# Fitting an antibody to an acidic site on inorganic pyrophosphatase

This site on inorganic pyrophosphatase is crowded with carboxylates, which are costly to strip of water unless a binder supplies compensating charges or hydrogen bonds. Lysines and arginines lie among them, so our binder, an antibody Fv, faces a patchwork of charge. Every structure and outcome here is computed rather than measured, with effects on binding inferred from how the modelled interfaces score.

Target sequence: METLEFDVTVEIPKGERNKYEMDESTGRIRLNRTLFTATQYPADYGFIDGTLGDDDSPLDALVLVREPTFPGCLIYCRAIGMFCMWDEKGGDHKVMCVPAHDPRQAHLRDIEDLPRFDRLEIQHFFEVYKDLEPGKSVEGANWVGREQAEAEVRRSWERRREASATGPTAGPTP

Starting Fv: VH: QVQLVQSGAEVKKPGASVKVSCKAFGYTFGDHRIHWVRQAPGQGLEWVGWIRPYNGETNYAQKFQGRVTMTRDTSISTAYMELSRLRSDDTAVYYCARFIGKRNQTAIWGQGTMVTVSS VL: DIQMTQSPSSVSASVGDRVTIACRASESIGNKLNWYQQRPGKAPQLLIYAADNLQSGVPSRFSGSGSGTDFTLTINSLQPEDFATYYCQQDYYWPLTFGGGTKLEIK

Here is the predicted structure of the unmutated complex.
């Protein structure tokens, strides 16, 4: 089966404490706030281009890079798995990605290839950051492999395509 | 530039229905839920429900289940809320809104539509 | 349904004062708490989302804090335009619910 490849727009570089976000209204990166915790982003964080998640926002992604990139950077990626988070209103999943064609990363093909402590660090970051006391994640129960991650990316592209077919809102009609 | 524009004030008798419209400008209508919130005179805010424009999916507060119907016409980027079997305590300003989402998606409220139910 | 309780229901204050408004949820909502400002005759406007995130364009004199069940909106150095009604709203699960409101009046 062919590996799914896609662009990720980085919002927050690995190691960063500033919460940068793409501002939909301007198309530019905005500083939301600086995190007050000692916790830093465990990977480059952003969204998969051309997707629409269940929460009316593009699908979130983490890109495993050795060196952090910068806000607004495009990284051509492939998925290796997904960290599933659920709240009472639906899913808030994070696709785990690597740069698609970096030979140093070729051994990372599925979620089991990501070391256990790396998975725990990512999980712990999101649990602390989101204050997820209700419905707390259990290690291993919140991770799914490449196949499920790719299925979610494809579903999120389909949602975007359907939403875009509603047409632009710039029409002059009363 | 981004705005929601609602239909004008309505006066209705008890037992009638009202249909309020909400036209979206300046963004892709299908990308965001449209929420409806009402406010009786001198009272607080009450969530009525939402509609997802691209597929028509809805979610209504239990209080309004069976009396409210939310629809949309994607060809004119317009959402609708219809409330049936009106009572005097349905007198309120009805707002449509796009709520804040991830990535600093702008929250936008319509100007409100006064619906008065009087005998 | 998650009940949202605001206190006080009204407060009188002067320009330059610091005001604190409390909001309590009937069960834990994590950080899924929004604050709105509503001026008379106008639609509500979002001030703060996810408990402590300032909406774009909102002055820095506004801040939010809290998690779980107890939340606070703080306004430092009140300005004339801040005299309005403030609502908290949980965004944790359906149905969305609002607090009863806090009317901030000029002394």
């Amino acid at each position: 089966m062919e590996t799914l490849e896609f662009d990720v727009t980085v919002e927050i570089p690995k190691g960063e404490r500033n919460k940068y976000e793409m501002d939909e209204s301007t198309g530019r990166i905005r500083l939301n706030r600086t995190l007050f915790t000692a916790t830093q982003y465990p990977a480059d964080y952003g969204f998969i281009d051309g997707t629409l998640g269940d929460d009316d926002s593009p699908l979130d992604a983490l890109v495993l890079v050795r060196e952090p990139t910068f806000p607004g950077c495009l990284i051509y990626c492939r998925a290796i798995g997904m960290f599933c988070m659920w709240d009472e209103k639906g899913g808030d999943h994070k696709v785990m990605c690597v740069p698609a064609h970096d030979p140093r990363q070729a051994h990372l093909r599925d979620i089991e290839d990501l070391p256990r402590f790396d998975r725990l660090e990512i999980q712990h970051f999101f649990e602390v950051y989101k204050d997820l006391e209700p419905g707390k994640s259990v290690e291993g129960a919140n991770w799914v492999g490449r196949e499920q991650a790719e299925a979610e990316v494809r579903r999120s592209w389909e949602r975007r395509r359907e939403a875009s077919a509603t047409g632009p809102t710039a029409g002059p009609t009363p | 530039q981004v705005q929601l524009v609602q239909s004008g004030a309505e006066v209705k008798k008890p037992g009638a229905s009202v249909k309020v419209s909400c036209k979206a400008f300046g963004y892709t209508f299908g990308d965001h839920r449209i929420h409806w919130v009402r406010q009786a005179p001198g009272q607080g805010l009450e969530w009525v429900g939402w509609i997802r424009p691209y597929n028509g999916e809805t979610n209504y507060a239990q209080k309004f289940q069976g009396r409210v119907t939310m629809t949309r016409d994607t060809s004119i980027s317009t959402a609708y809320m219809e409330l049936s079997r009106l009572r005097s305590d349905d007198t309120a300003v009805y707002y449509c809104a796009r709520f804040i989402g991830k990535r600093n998606q702008t929250a936008i409220w319509g100007q409100g539509t006064m619906v008065t139910v009087s005998s | 349904d998650i009940q949202m309780t605001q206190s006080p229901s009204s407060v009188s204050a002067s320009v330059g004062d610091r005001v604190t408004i409390a909001c309590r949820a009937s069960e834990s909502i994590g950080n899924k708490l929004n604050w709105y400002q509503q001026r008379p005759g106008k639609a509500p406007q979002l001030l703060i989302y996810a408990a402590d995130n300032l909406q774009s364009g909102v002055p820095s004199r506004f801040s939010g804090s809290g998690s779980g069940t107890d939340f606070t909106l703080t306004i430092n150095s009140l300005q004339p335009e801040d005299f309005a009604t403030y609502y908290c709203q949980q965004d944790y699960y359906w149905p969305l619910t609002f607090g009863g409101g806090t009317k901030l009046e000029i002394k």

Numbering runs sequentially along each chain. Antibody residues are marked VH or VL, and all others belong to the target. Each mutant is made from and compared with the incumbent, the best design so far.

## VH phenylalanine 29 to leucine and arginine 33 to aspartate

Both substitutions fall in CDR-H1. VH Phe29 only grazes target Thr166, Gly167 and Thr169, while VH Arg33 lies against target Asp56, forming a salt bridge and a backbone hydrogen bond.

Computed binding goes down sharply, and the starting design stays. The mutant cannot be placed reliably on the target. Repulsion between the new aspartate and Asp56 is a plausible cause, although the two substitutions are not separated here.

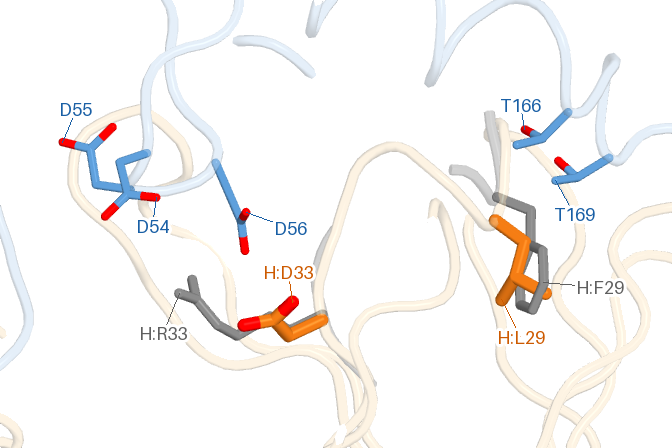
VH phenylalanine 29 to leucine and arginine 33 to aspartate are overlaid on the incumbent's pose, with old side chains gray, new ones orange, and target Asp54, Asp55, Asp56, Thr166 and Thr169 blue. The close-ups each come from a single predicted structure, whose polar contacts are dashed; the description keeps to bonds found in a majority of the models.

## VL serine 56 to glutamine

VL Ser56, in CDR-L2, makes glancing contact with target Arg30. With glutamine there, predicted affinity is about the same, and the substitution is not kept. The longer side chain still only brushes Arg30, suggesting a position at the margin of the interface.

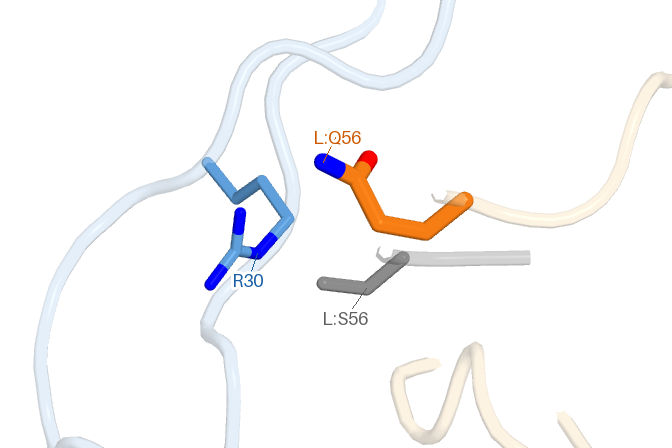
VL serine 56 to glutamine is shown beside target Arg30.

## VL tyrosine 93 to threonine

In CDR-L3, VL Tyr93 rests against target Glu88. The threonine mutant outperforms the incumbent in silico and takes its place.

VL Thr93 keeps the Glu88 contact, so the ring appears unnecessary. Elsewhere, VH Arg103 gains a backbone-to-backbone hydrogen bond with target Glu24, while VH Gln105 loses its bond to the Asp56 backbone. The smaller residue may let the Fv settle differently, but the local contacts do not explain the gain.

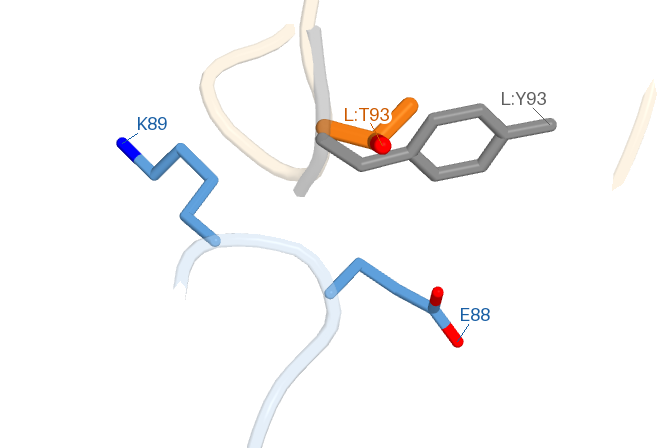
VL tyrosine 93 to threonine is shown with target Glu88 and Lys89.

## VH arginine 33 to tyrosine

In this incumbent, VH Arg33 hydrogen-bonds to the backbone of target Asp54 as well as pairing with Asp56. Tyrosine is predicted to be very harmful and is rejected.

No dependable pose emerges. This time the loss belongs to one position, and the likely reason is that a rigid, neutral ring cannot replace a flexible cation against a run of aspartates.

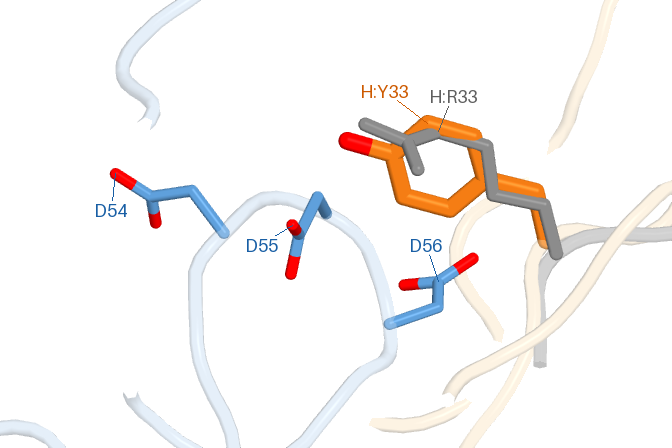
VH arginine 33 to tyrosine is overlaid on the incumbent's pose near target Asp54, Asp55 and Asp56.

## VH glycine 101 to threonine

VH Gly101, in CDR-H3, has no persistent contact with the target. With threonine, computed binding goes up, and the substitution is carried forward.

The new side chain sits against target Asp56. Along the loop, VH Arg103 now meets Pro58, VH Gln105 meets Asp23, and VH Thr106 hydrogen-bonds to Ser25, though VH Lys102 leaves Ser57. A β-branched residue probably fills space and restricts the loop's conformations.

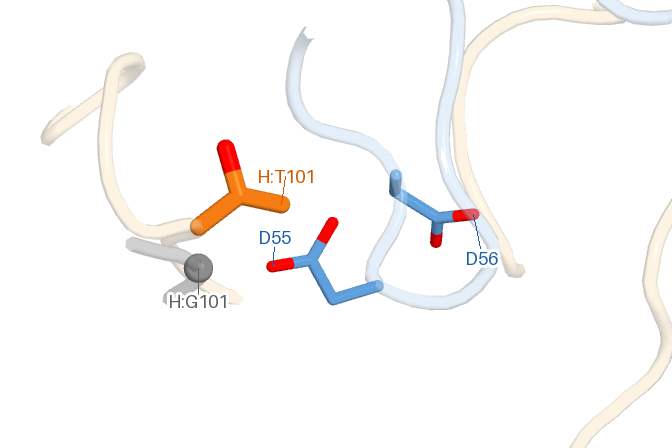
VH glycine 101 to threonine is shown beside target Asp55 and Asp56.

## VH glycine 30 to leucine

The backbone of VH Gly30, in CDR-H1, hydrogen-bonds to target Thr166. The leucine mutant underperforms in silico, so glycine stays.

Leucine reaches target Ala163, and VH Asp31 gains contact with Leu52 and Arg160. However, the hydrogen bond disappears, as does the packing of VH Tyr54 with Ala163, VH Thr74 with Thr166 and VH Arg103 with Pro58. The added bulk seems to displace neighbours that were already well seated.

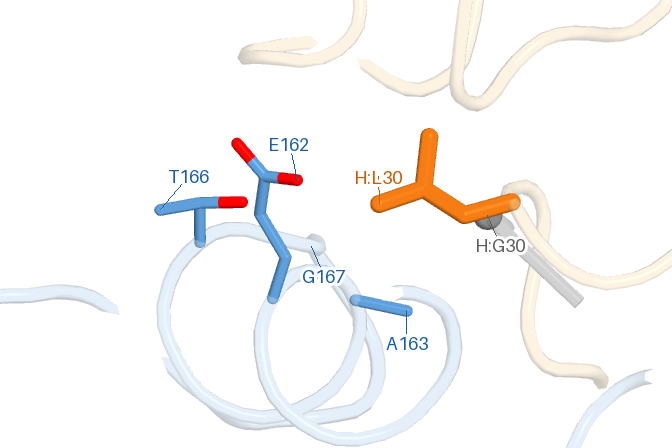
VH glycine 30 to leucine is shown with target Glu162, Ala163, Thr166 and Gly167.

## VH glycine 26 to asparagine and VL serine 56 to glutamine

VH Gly26, in CDR-H1, shares a main-chain hydrogen bond with target Ala170, and VL Ser56 skims Arg30. Together the substitutions are predicted to be harmless, but neither is adopted.

VL Gln56 now hydrogen-bonds to Arg30, whereas VH Asn26 loses the main-chain bond and only brushes Thr169, Ala170 and Gly171. These changes may cancel, or both may matter little.

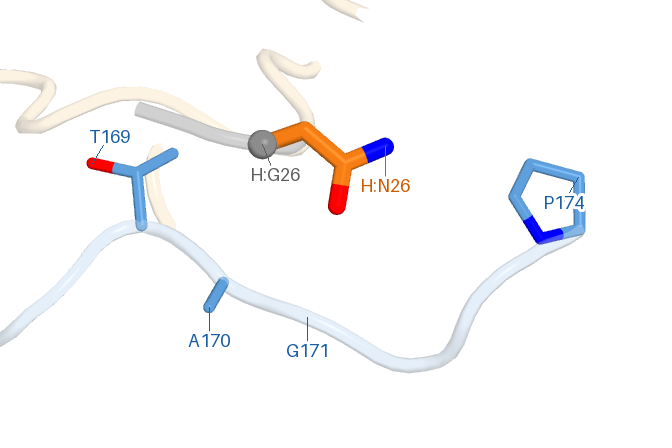
VH glycine 26 to asparagine is shown near target Thr169, Ala170, Gly171 and Pro174.

## VH glycine 26 to serine

Here VH Gly26, with its bond to target Ala170, is replaced on its own. Computed binding holds roughly level, and the incumbent stands. Serine makes a main-chain bond to Gly171 instead, suggesting that the target's glycine- and proline-rich tail adapts to different residues at little cost or benefit.

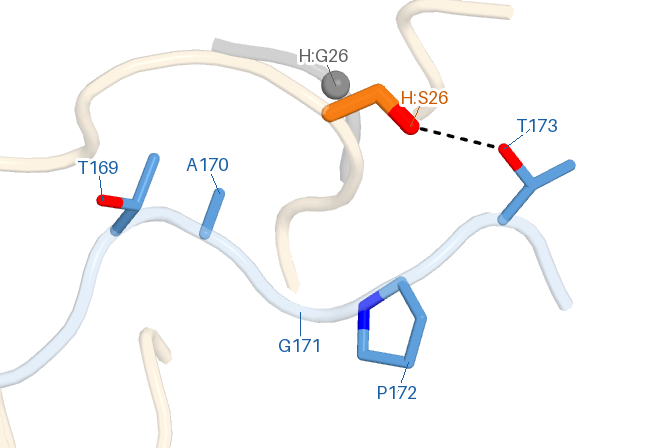
VH glycine 26 to serine is shown along the target's tail from Thr169 to Thr173.

## VL tyrosine 92 to threonine

VL Tyr92, in CDR-L3, leans on target Glu88 and hydrogen-bonds to Glu133. Threonine leaves predicted affinity essentially unchanged and is not retained.

The shorter residue has only marginal contact with Glu88, Lys89 and Lys136. The tyrosine's interactions are apparently worth little, perhaps because water serves those glutamates equally well.

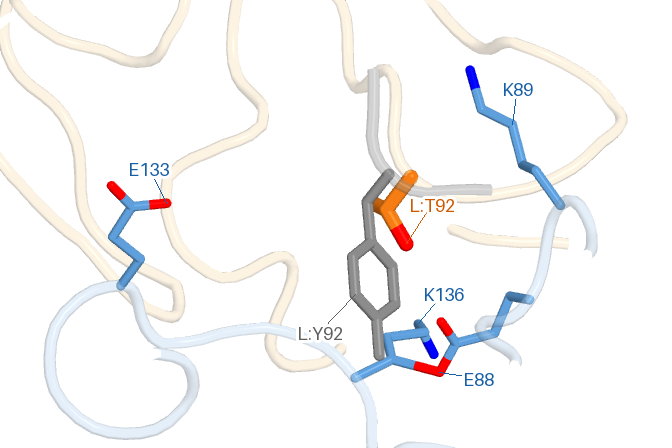
VL tyrosine 92 to threonine is shown with target Glu88, Lys89, Glu133 and Lys136.

## VH aspartate 31 to leucine and glutamine 105 to lysine

VH Asp31, in CDR-H1, forms a salt bridge with target Arg160, and VH Gln105, in CDR-H3, lies against Asp23. Predicted affinity is higher for the double mutant, which becomes the incumbent.

VH Leu31 trades the salt bridge for packing against Arg160 and Ala163 on the target helix. VH Lys105 keeps the Asp23 contact and adds a backbone hydrogen bond to it. Lost in exchange are the backbone bond from VH Arg33 to Asp56, the packing of VH Arg103 against Glu24, and the bond from VH Thr106 to Ser25. Both substitutions make the Fv more positive, which may suit this acidic site, but neither can be credited alone.

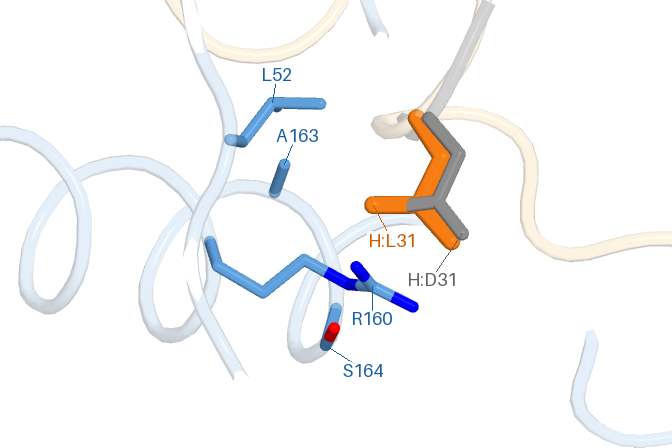
VH aspartate 31 to leucine is shown with target Leu52, Arg160, Ala163 and Ser164.

## VH tyrosine 27 to phenylalanine

VH Tyr27, in CDR-H1, has no lasting target contact in this incumbent. Removing its hydroxyl makes little difference to computed binding, so tyrosine remains.

Phenylalanine is equally unengaged, which probably explains the tolerance. A salt bridge between VL Asp52 and the target's Arg33 also drops out, without evident penalty.

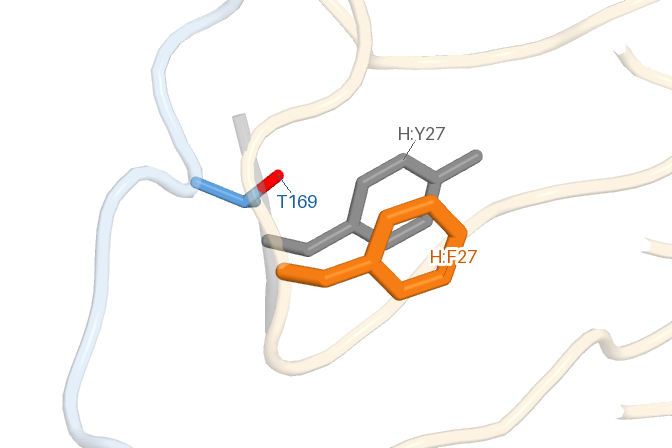
VH tyrosine 27 to phenylalanine is shown near target Thr169.

## VH tyrosine 54 to phenylalanine and arginine 103 to aspartate

VH Tyr54, in CDR-H2, covers target Arg159, Glu162, Ala163 and Thr166, hydrogen-bonding to Arg159. VH Arg103, in CDR-H3, nestles among Glu11, Met22, Phe47 and Pro58. It forms salt bridges with Glu11 and Asp60, and hydrogen bonds with Ser57 and the backbones of Glu24 and Pro58.

This mutant underperforms by a wide margin in silico and is discarded. VH Phe54 preserves the packing but lacks the hydrogen bond. VH Asp103 still meets Ser57 and Pro58, yet loses the salt bridges and puts negative charge near Glu24. Nearby, VH Asn104 leaves Ser25 and VH Lys105 loses its bond to Asp23. Charge reversal is the likelier culprit, though it is not isolated.

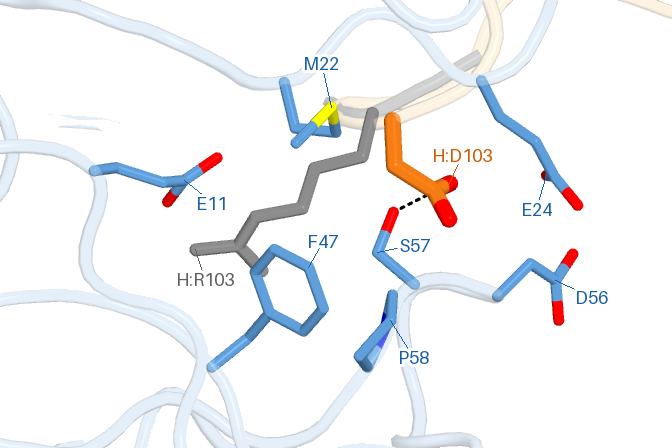
VH arginine 103 to aspartate is shown among target Glu11, Met22, Glu24, Phe47, Ser57 and Pro58.

## VH arginine 33 to histidine

VH Arg33 still pairs with target Asp56 and bonds to the Asp54 backbone. With histidine, predicted affinity is lower, and arginine is kept.

Histidine touches and hydrogen-bonds to Asp56, which may explain why it costs less than tyrosine. Being shorter and mostly neutral, however, it makes no salt bridge. VH Arg52 also loses its bridge to Asp56, and VH Lys102 its bridges to Asp55 and Asp92, suggesting that VH Arg33 supports a wider charged network.

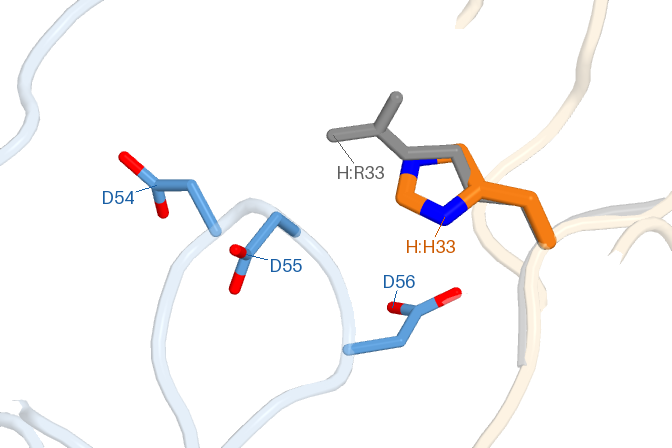
VH arginine 33 to histidine is shown beside target Asp54, Asp55 and Asp56.

## VH threonine 101 to asparagine and arginine 103 to asparagine

VH Thr101 now sits only lightly against target Asp55 and Asp56, while VH Arg103 holds its pocket and its salt bridges to Glu11 and Asp60. The paired asparagines are predicted to be severely harmful, and the incumbent is unchanged.

VH Asn101 grazes Asp56 and Ser57. VH Asn103 contacts Glu24 and Pro58 and keeps the Glu24 backbone bond, but the salt bridges and the packing with Met22 and Phe47 are gone. Alongside the aspartate result, this suggests that the pocket needs both reach and positive charge, although each mutant carries a second substitution.

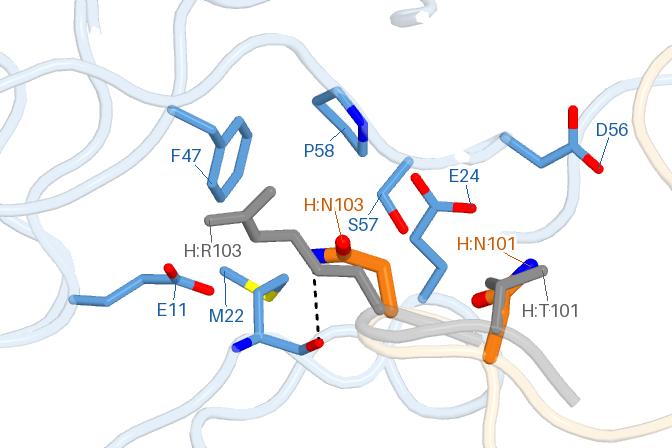
VH threonine 101 to asparagine and arginine 103 to asparagine are shown with target Glu11, Met22, Glu24, Phe47, Asp56, Ser57 and Pro58.

## The resulting design and what the site favors

The best design combines VL tyrosine 93 to threonine with VH glycine 101 to threonine, VH aspartate 31 to leucine and VH glutamine 105 to lysine. It far outperforms the starting Fv in silico, and its interface is predicted with confidence.

Final Fv: VH: QVQLVQSGAEVKKPGASVKVSCKAFGYTFGLHRIHWVRQAPGQGLEWVGWIRPYNGETNYAQKFQGRVTMTRDTSISTAYMELSRLRSDDTAVYYCARFITKRNKTAIWGQGTMVTVSS VL: DIQMTQSPSSVSASVGDRVTIACRASESIGNKLNWYQQRPGKAPQLLIYAADNLQSGVPSRFSGSGSGTDFTLTINSLQPEDFATYYCQQDYTWPLTFGGGTKLEIK

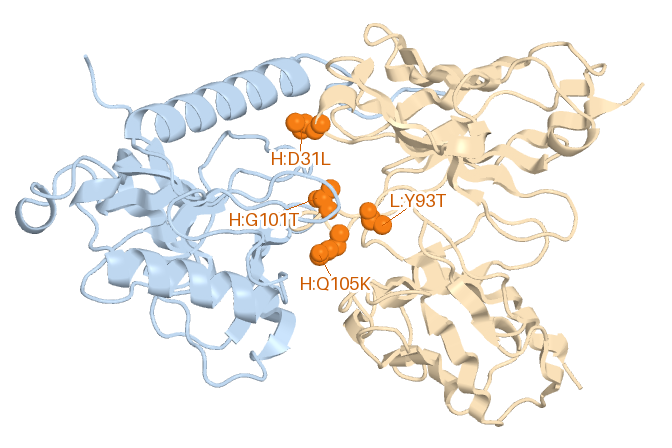
The whole complex is shown with the target pale blue, the Fv pale orange, and side chains that differ from the start as orange spheres.

The predictions favor long, positive side chains at the acidic centre: VH Arg33 against target Asp56, and VH Arg103 reaching Glu11 and Asp60. VH Arg52 and VH Lys102 extend that network, while VL Asp91 and VL Trp94 hold target Lys89, though these positions are not varied here.

Around that centre, the models prefer compact threonines at VH 101 and VL 93, and leucine at VH 31 together with lysine at VH 105, with the ring of VH Tyr54 lying on the target helix. They are largely indifferent to the substitutions tried at VH 26, VH 27, VL 56 and VL 92. What they argue against is bulk at VH Gly30 and, above all, neutral or acidic replacements for VH Arg33 and probably VH Arg103.